# Nanobody variants against a ferritin/DPS domain-containing protein

The target is a ferritin/DPS domain-containing protein from Bacteroidota.

Target sequence: MKNVKSNEAVADLNAKEREIEQLQVLLANYQLYYQNLRNFHWNVGGSNFFQLHDKFEELYNDASDKVDEIAERILTLDGHPLGNFSDYVAISSIQEANSNCSGTEMVNQVIQSHNILIEKVKEVIVEANENGDEGTLDILPAYVSYFEKLNWMFKAYLR

Starting nanobody, numbered sequentially along the chain: QVQLVESGGGMVQPGGSLRLSCAASGFMFNLYDMSWVRRAPGKGPEWVSTINHRGSSTSYADSVKGRFTISRDNAKNTLYLQMNSLKPEDTALYYCARGGLLRSPPGLKHWGQGTQVTVSS

This is the structural model for those sequences.
């Protein structure tokens, strides 16, 4: 027999569901970031072409691995990861990039995307802590330090 | 907090129409399947209709097929039920209900307060 939830349960968002909700938001942002990096990799030009072309590829390969890791974490937690591009576009704070711009402008957009991803990772960490989800806490903090280091490097590039 | 607020009920003659609305807040509406459930006087809850998170797939109880249409507007965080060719047996308190993001336990996790539909001459 299915349980009918109390008024307190109706007024509260299930903490495990809040964590899944935030993981889906992170997944959607990562998918936009992934495709934007591929777009930049294809379309970058100018005097720094070789270093930016190679760096954007390095980053989208990392992003591809992390998209899979996030989706499989959702599955491990008994969720169903969203699989449609239209869902990702609708949910993501990161927008589809315009690559008709300089390599410098592309790097600025990448830094901005890293700041959004850090924010979304931290939002998952809050919910994972509330749930005692040490498996997620074993994975996601490393994402934060990775992006913080990348942003220092990109800001050095822009000097 | 999760809030689901139904509206649009009222009294109507047999054969009439009503459009119910459910305003959702406190969660990301476009991630969740949504349902209408009704409770007739002296009876338990009866599932009426479900629409998936994208609005691309719908399902209906046999008792309402062809007469009721579920829809959603994800930009407005609103669920709808268009009820046509209403019958006295459709008289009930109608609830908006949200599904869960977990596969287990399955089922509807949150319910609104309901809006009354009364079909009588």
């Amino acid at each position: 027999m299915k349980n009918v939830k109390s008024n307190e349960a109706v007024a509260d968002l299930n903490a495990k569901e809040r964590e899944i909700e935030q993981l889906q938001v992170l997944l959607a942002n990562y998918q936009l970031y992934y495709q934007n990096l591929r777009n930049f990799h294809w379309n970058v030009g100018g005097s720094n072409f070789f270093q930016l072309h190679d760096k954007f590829e390095e980053l989208y390969n990392d992003a591809s691995d992390k998209v899979d890791e996030i989706a499989e974490r959702i599955l491990t937690l008994d969720g169903h990861p969203l699989g449609n591009f239209s869902d990702y576009v609708a949910i993501s704070s990161i927008q589809e990039a315009n690559s008709n711009c300089s390599g410098t402008e592309m790097v600025n957009q990448v830094i901005q995307s890293h700041n959004i991803l850090i924010e979304k990772v931290k939002e998952v960490i809050v919910e994972a802590n509330e749930n005692g989800d040490e498996g997620t806490l074993d994975i996601l903090p490393a994402y934060v330090s990775y992006f913080e280091k990348l942003n220092w490097m990109f800001k050095a590039y822009l000097r | 907090q999760v809030q689901l607020v139904e509206s649009g009920g009222g009294m109507v003659q047999p054969g009439g129409s009503l459009r119910l609305s459910c305003a959702a807040s406190g969660f990301m509406f476009n991630l969740y399947d949504m349902s209408w459930v009704r409770r007739a006087p002296g009876k338990g809850p009866e599932w009426v209709s479900t629409i998936n998170h994208r609005g691309s797939s719908t399902s209906y109880a046999d008792s309402v097929k062809g007469r009721f249409t579920i829809s959603r507007d994800n930009a407005k965080n609103t669920l709808y039920l268009q009820m046509n060719s209403l019958k006295p047996e459709d008289t009930a308190l109608y609830y908006c209900a949200r599904g869960g993001l977990l596969r287990s336990p399955p089922g509807l996790k949150h319910w609104g307060q309901g809006t009354q539909v009364t079909v009588s001459s």

Every structure and every effect on binding described here is predicted by computation, and none is measured.

Trial 1. Replacing arginine 103 with phenylalanine in the binder's CDR3 ranks worse than the starting design, which serves as the reference. Arg103 lies against target Asp78, and the two residues are hydrogen-bonded backbone to backbone. The phenylalanine variant cannot be placed reliably on the target, so there are no new contacts to compare. An aromatic ring may suit this polar spot poorly. Arg103 stays.

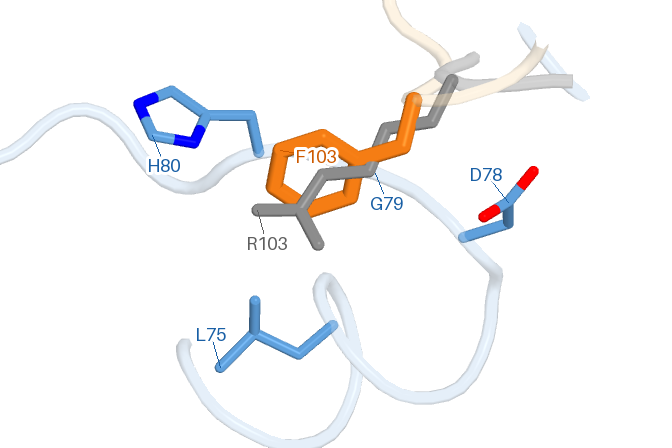
Arginine 103 to phenylalanine, with the old side chain in gray, the new one in orange, and target Leu75, Asp78, Gly79 and His80 in blue. The close-ups each come from a single predicted structure, whose polar contacts are dashed; a bond that most other predictions lack is treated as absent in the text.

Trial 2. The replacement of leucine 31 by valine, in CDR1, is computed to be unfavorable. In the reference, binder Leu31 rests against target Glu21 and the hydrophobic pair Leu82 and Ile91. Valine is a carbon shorter and may not reach that patch, although the variant yields no trustworthy bound structure in which to check. Leu31 is retained.

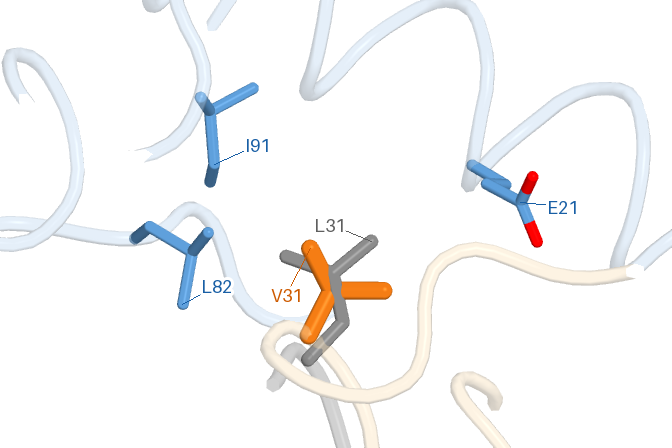
Leucine 31 to valine, shown with target Glu21, Leu82 and Ile91.

Trial 3. Changing glycine 99 to alanine in CDR3 leaves the ranking about level. Neither residue makes a lasting contact with the target. The added methyl group appears to be tolerated in the loop without contributing to the interface, and the reference keeps Gly99.

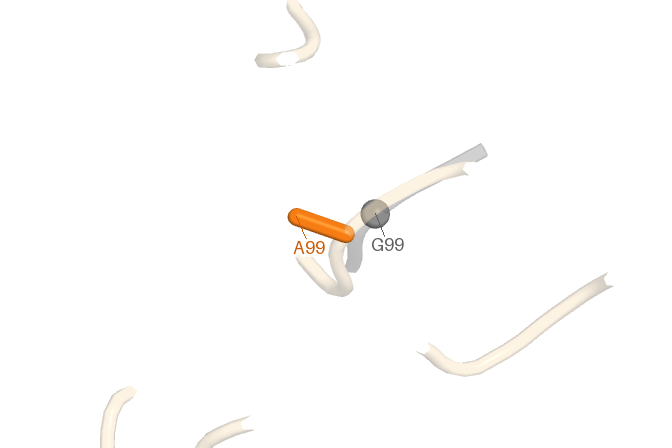
Glycine 99 to alanine, with no target residue near enough to be drawn.

Trial 4. Arginine 54 to tyrosine, in CDR2, is inferior by the score. Binder Arg54 forms a salt bridge with target Asp87, hydrogen-bonds to Ser86 and lies against Asn84 and Asp87. With tyrosine, the placement of the binder becomes uncertain. A bulky, rigid ring may be unable to engage this polar patch as the flexible arginine does. The replacement is dropped.

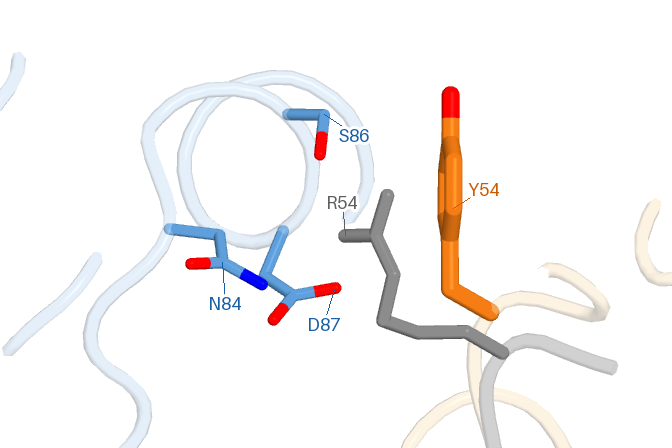
Arginine 54 to tyrosine, beside target Asn84, Ser86 and Asp87.

Trial 5. Three replacements enter together: arginine 54 to histidine in CDR2, and glycine 100 to serine and lysine 109 to glutamine in CDR3. The combination ranks better. His54 gives up the arginine's salt bridge and its other contacts, but holds target Asp87 through a hydrogen bond. Ser100 hydrogen-bonds to target Glu17, which the glycine only grazes. Gln109 settles against target Leu13 in place of the lysine's faint contact with Glu17, and binder Pro106 now meets Leu13 too. The serine's hydrogen bond and the added cover on Leu13 are both plausible gains, but the credit cannot be assigned to any one replacement. All three pass into the new reference.

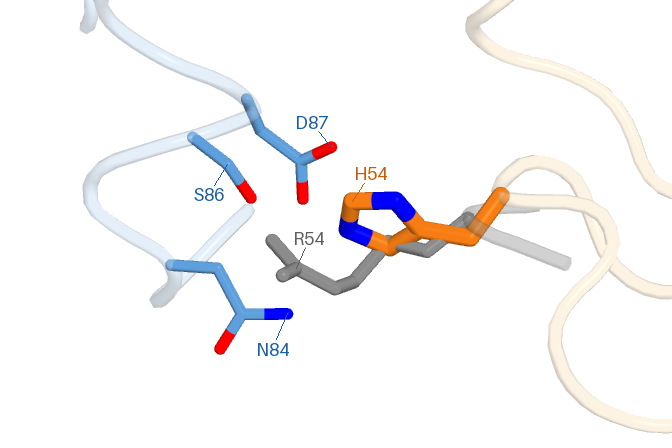
Arginine 54 to histidine, with target Asn84, Ser86 and Asp87.

Trial 6. Proline 105 to isoleucine, in CDR3, is computed to be favorable. The proline has no consistent contact with the target, while Ile105 brushes target Lys5 and Leu13. Elsewhere, binder Tyr32 gains packing against target Glu21, and binder Pro106 loses its contact with Leu13. Such small shifts do not clearly explain the result; removing the proline ring may let the loop settle more comfortably. Ile105 is carried forward.

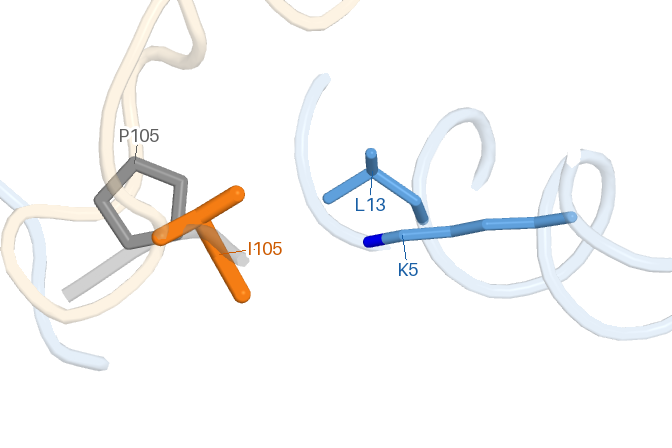
Proline 105 to isoleucine, near target Lys5 and Leu13.

Trial 7. With serine 57 changed to glutamate in CDR2, the design ranks about the same. Neither side chain engages the target steadily. Binder Leu102 picks up a contact with target Ile20, while the backbone of binder Met28 loses a hydrogen bond to target Glu21. The added negative charge seems to matter little at this position, and the reference keeps Ser57.

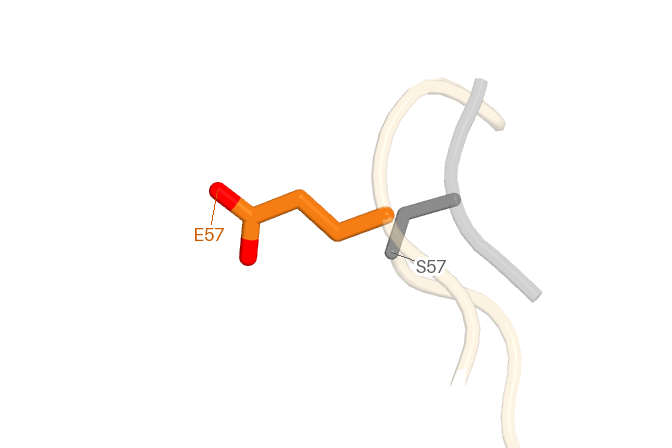
Serine 57 to glutamate, with no target residue within drawing distance.

Trial 8. Leucine 31 to valine, now made in the updated reference, again ranks worse. This time the CDR1 contacts can be compared. Leu31 sits against target Glu21 and Ile91, whereas Val31 only skims target Leu82 and Ile91. Binder Met28 gains a contact with Ile91, which apparently does not compensate. The likely reading is that hydrophobic character is insufficient here without the reach of leucine. Leu31 stays.

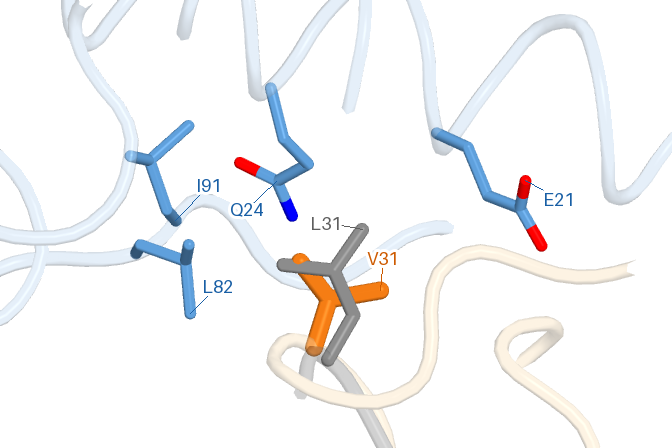
Leucine 31 to valine, among target Glu21, Gln24, Leu82 and Ile91.

Trial 9. Arginine 103 to proline, in CDR3, is computed to be strongly unfavorable. In the reference, Arg103 runs along the target loop of Asp78, Gly79 and His80, pairing its backbone with that of Asp78 and hydrogen-bonding to the backbone of Gly79. Pro103 retains only packing against Gly79, and the neighboring binder Ser104 loses its backbone hydrogen bond to Asp78. Proline has no amide hydrogen to donate and restricts the shape of the chain, which probably breaks the pairing between the two loops. The reference is unchanged.

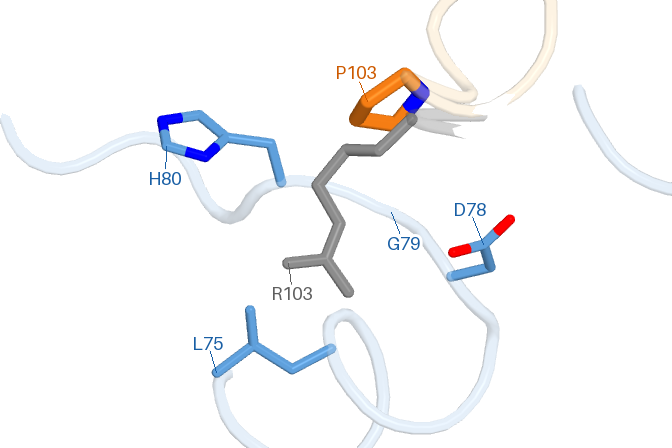
Arginine 103 to proline, alongside target Leu75, Asp78, Gly79 and His80.

Trial 10. Histidine 54 to asparagine, in CDR2, is superior by the score. In the current reference His54 rests against target Ser86 and no longer shows the hydrogen bond to Asp87 seen in trial 5. Asn54 makes a hydrogen bond to Asp87. Its compact amide is a good donor for a carboxylate and seems to have a suitable length for this gap. The reference now carries Asn54.

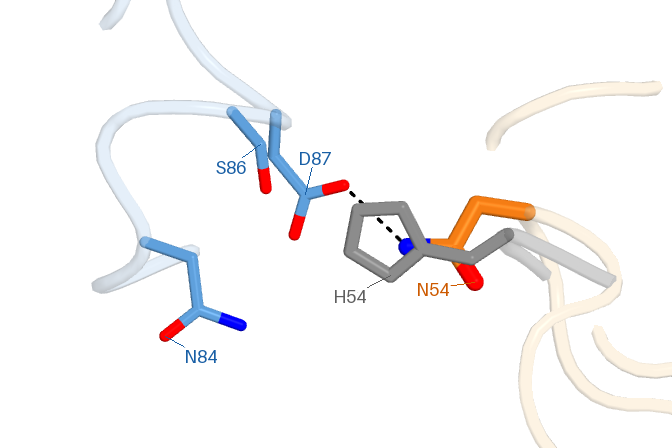
Histidine 54 to asparagine, next to target Asn84, Ser86 and Asp87.

Trial 11. At the same position, asparagine 54 to leucine ranks worse. The hydrogen bond to target Asp87 disappears, leaving Leu54 in marginal contact with Asn84 and Asp87. Binder His53 also stops packing against Asp87, and binder Leu31 shifts from target Ile91 to Leu82. Leucine resembles asparagine in shape but has no side-chain donor, so the comparison suggests that the polar group is what counts. Asn54 is retained.

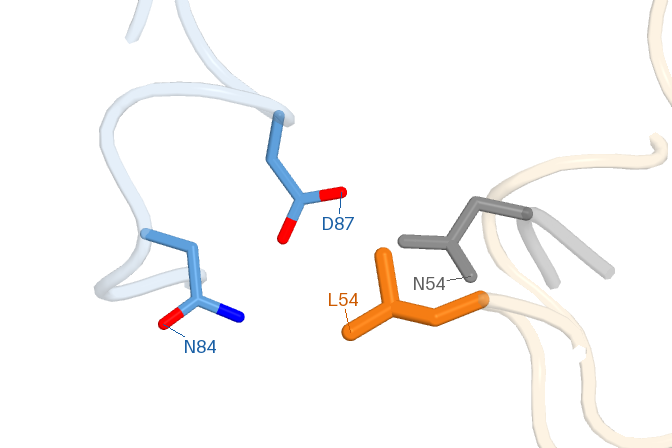
Asparagine 54 to leucine, with target Asn84 and Asp87.

Trial 12. Changing leucine 102 to asparagine in CDR3 gives a design that is far inferior by the score. Leu102 nestles against target Leu13, Lys16 and Asp78. Asn102 makes only glancing contact with target Lys16, Ile20, Leu77 and Asp78. Binder Ser104 exchanges its backbone hydrogen bond to Asp78 for simple packing, and binder Tyr32 no longer packs against target Glu21. A small amide is probably a poor partner for the nonpolar side chains and lysine stem that line this site. Leu102 stays.

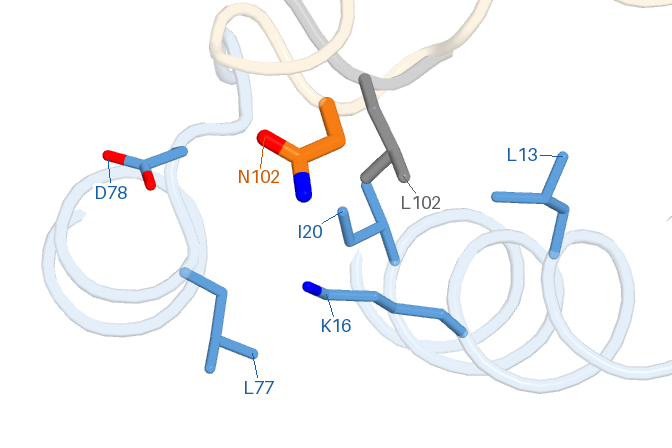
Leucine 102 to asparagine, shown with target Leu13, Lys16, Ile20, Leu77 and Asp78.

Trial 13. Arginine 103 to glutamine, in CDR3, is computed to be roughly neutral. Gln103 preserves the backbone pairing with target Asp78, the hydrogen bond to the Gly79 backbone and the packing along Asp78, Gly79 and His80. Its backbone also makes a further hydrogen bond to Asp78. The positive charge thus appears dispensable when a flexible polar side chain can follow the same path. With no clear gain, the reference keeps Arg103.

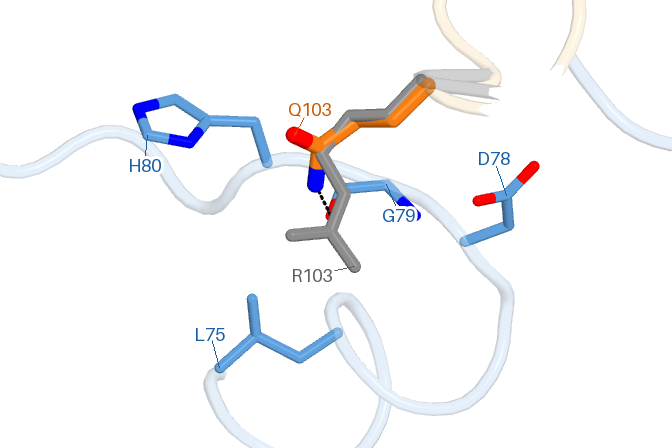
Arginine 103 to glutamine, beside target Leu75, Asp78, Gly79 and His80.

Trial 14. In CDR1, methionine 28 to tyrosine ranks worse. Both side chains lie against Glu21 and Val25 on the target helix, so the contacts do not account for the difference. Flexible methionine may fit that surface more closely than a flat ring can. The replacement is not kept.

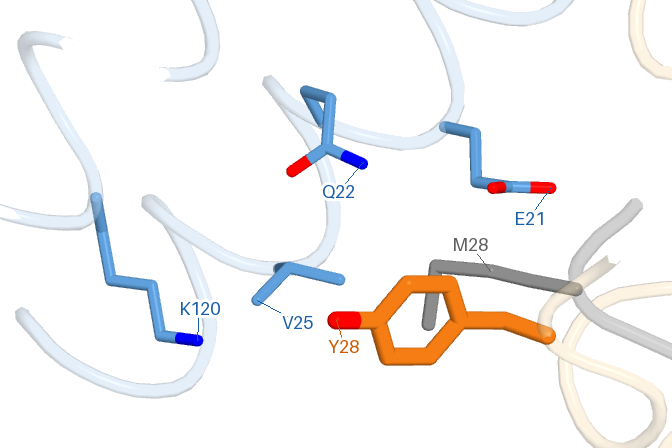
Methionine 28 to tyrosine, with target Glu21, Gln22, Val25 and Lys120.

Trial 15. Methionine 28 to glutamate is computed to be highly unfavorable. Where binder Met28 covers target Glu21 and Val25, the glutamate variant has no dependable bound arrangement at all. In the methionine's place, a carboxylate would face the like charge of Glu21 and the nonpolar Val25. Repulsion and the cost of shedding water are reasonable explanations, though both are inferred. Met28 remains.

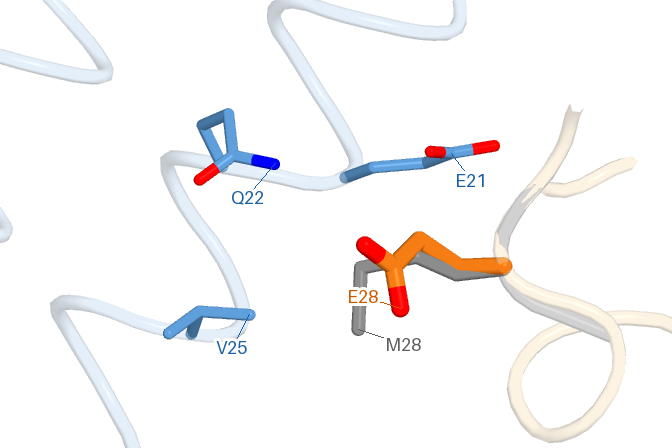
Methionine 28 to glutamate, with the variant laid onto the reference pose beside target Glu21, Gln22 and Val25.

Trial 16. Leucine 102 to tyrosine, in CDR3, is inferior by the score. Tyr102 keeps the leucine's contacts with target Leu13, Lys16 and Asp78, extends to Glu17 and Ile20, and hydrogen-bonds to the backbone of Leu13 and Glu17. Binder Leu101 also gains packing against Glu17. These richer contacts do not explain the lower rank. Fitting a larger ring and burying its hydroxyl may cost more than the new interactions return. The reference keeps Leu102.

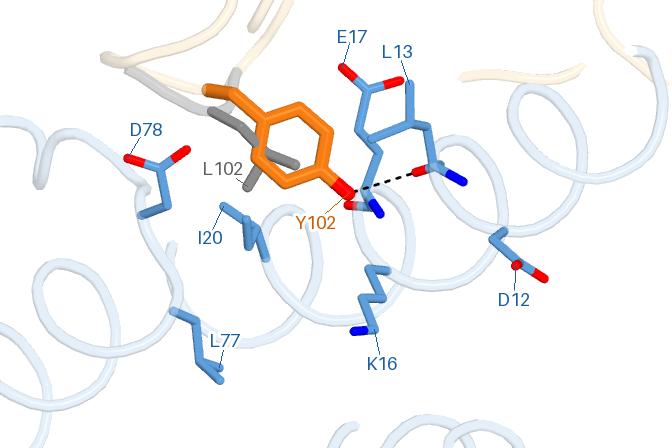
Leucine 102 to tyrosine, among target Leu13, Lys16, Glu17, Ile20 and Asp78.

Trial 17. With leucine 102 changed to histidine, the design ranks far worse. His102 lies against target Lys16, Ile20 and Asp78 and hydrogen-bonds to the backbone of Leu77, but loses the contact with Leu13. Binder Ile105 gains packing against target Glu17, while binder Arg103 stops packing against target Gly79 and His80, as does binder Tyr32 against target Glu21. Histidine and asparagine both abandon Leu13 and fall further than tyrosine, which keeps it, suggesting that this hydrophobic contact matters. Leu102 is retained.

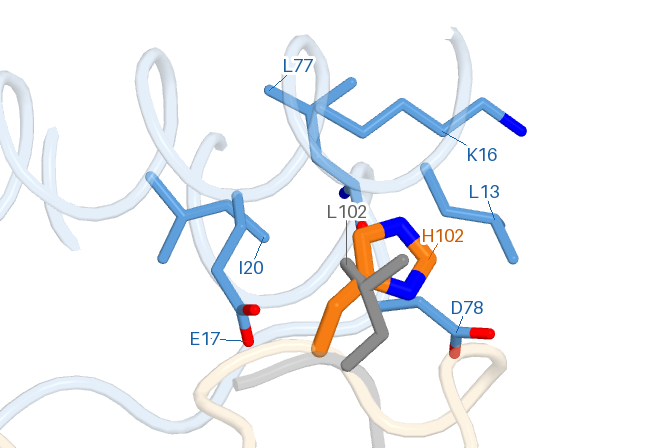
Leucine 102 to histidine, with target Leu13, Lys16, Glu17, Ile20, Leu77 and Asp78.

Trial 18. Arginine 103 to tryptophan, in CDR3, is computed to be unfavorable. Trp103 keeps the backbone pairing and packing with target Asp78 but loses the arginine's contacts with Gly79 and His80. Binder Leu102 gains a contact with target Ile20. Taken with the phenylalanine result, this suggests that an aromatic ring cannot follow the target loop as arginine and glutamine do. The reference stands.

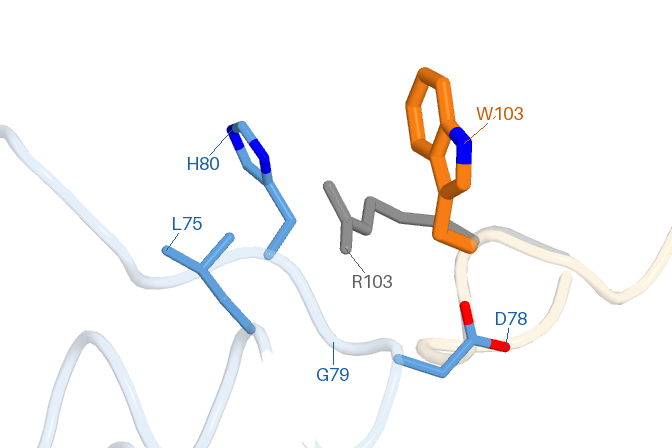
Arginine 103 to tryptophan, near target Leu75, Asp78, Gly79 and His80.

The best design overall is the reference set in trial 10. It differs from the start by arginine 54 to asparagine, glycine 100 to serine, proline 105 to isoleucine and lysine 109 to glutamine. It ranks far better than the starting design, and its interface is predicted with moderate confidence.

Final sequence: QVQLVESGGGMVQPGGSLRLSCAASGFMFNLYDMSWVRRAPGKGPEWVSTINHNGSSTSYADSVKGRFTISRDNAKNTLYLQMNSLKPEDTALYYCARGSLLRSIPGLQHWGQGTQVTVSS

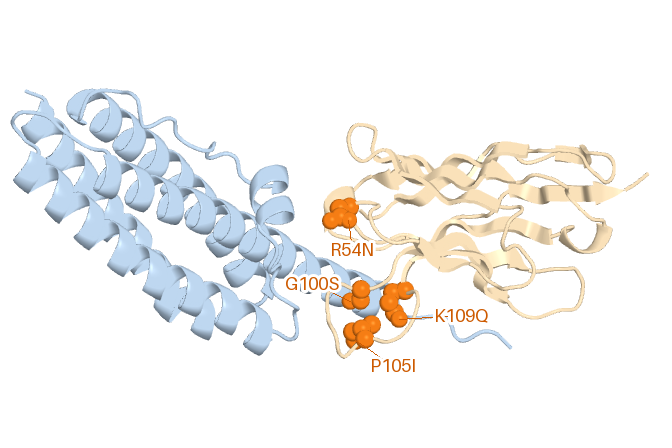
The whole final complex, with the target in pale blue, the binder in pale orange and the side chains that differ from the start as orange spheres.

The predictions favor a binder that offers hydrogen-bond donors to the target's acidic residues and well-sized nonpolar side chains to the surfaces beside them. Target Glu17 is met by binder Arg98, Ser100 and the backbone of Leu101, and target Glu21 by binder Tyr32. Target Asp87 is met by binder His53 and position 54, where a compact donor such as asparagine is preferred. Target Asp78 pairs with the binder backbone at 103 and 104, and either arginine or glutamine suits position 103.

For packing, the predictions favor methionine at binder position 28, leucine at 31 and 102, and isoleucine over proline at 105. Ser100 and Gln109 are supported only as part of a combined replacement, while the replacements tried at 57 and 99 make little difference. The largest predicted penalties come from glutamate at 28, asparagine or histidine at 102, and proline at 103. Also disfavored are valine at 31, leucine at 54, tyrosine at 28, 54 or 102, and phenylalanine or tryptophan at 103.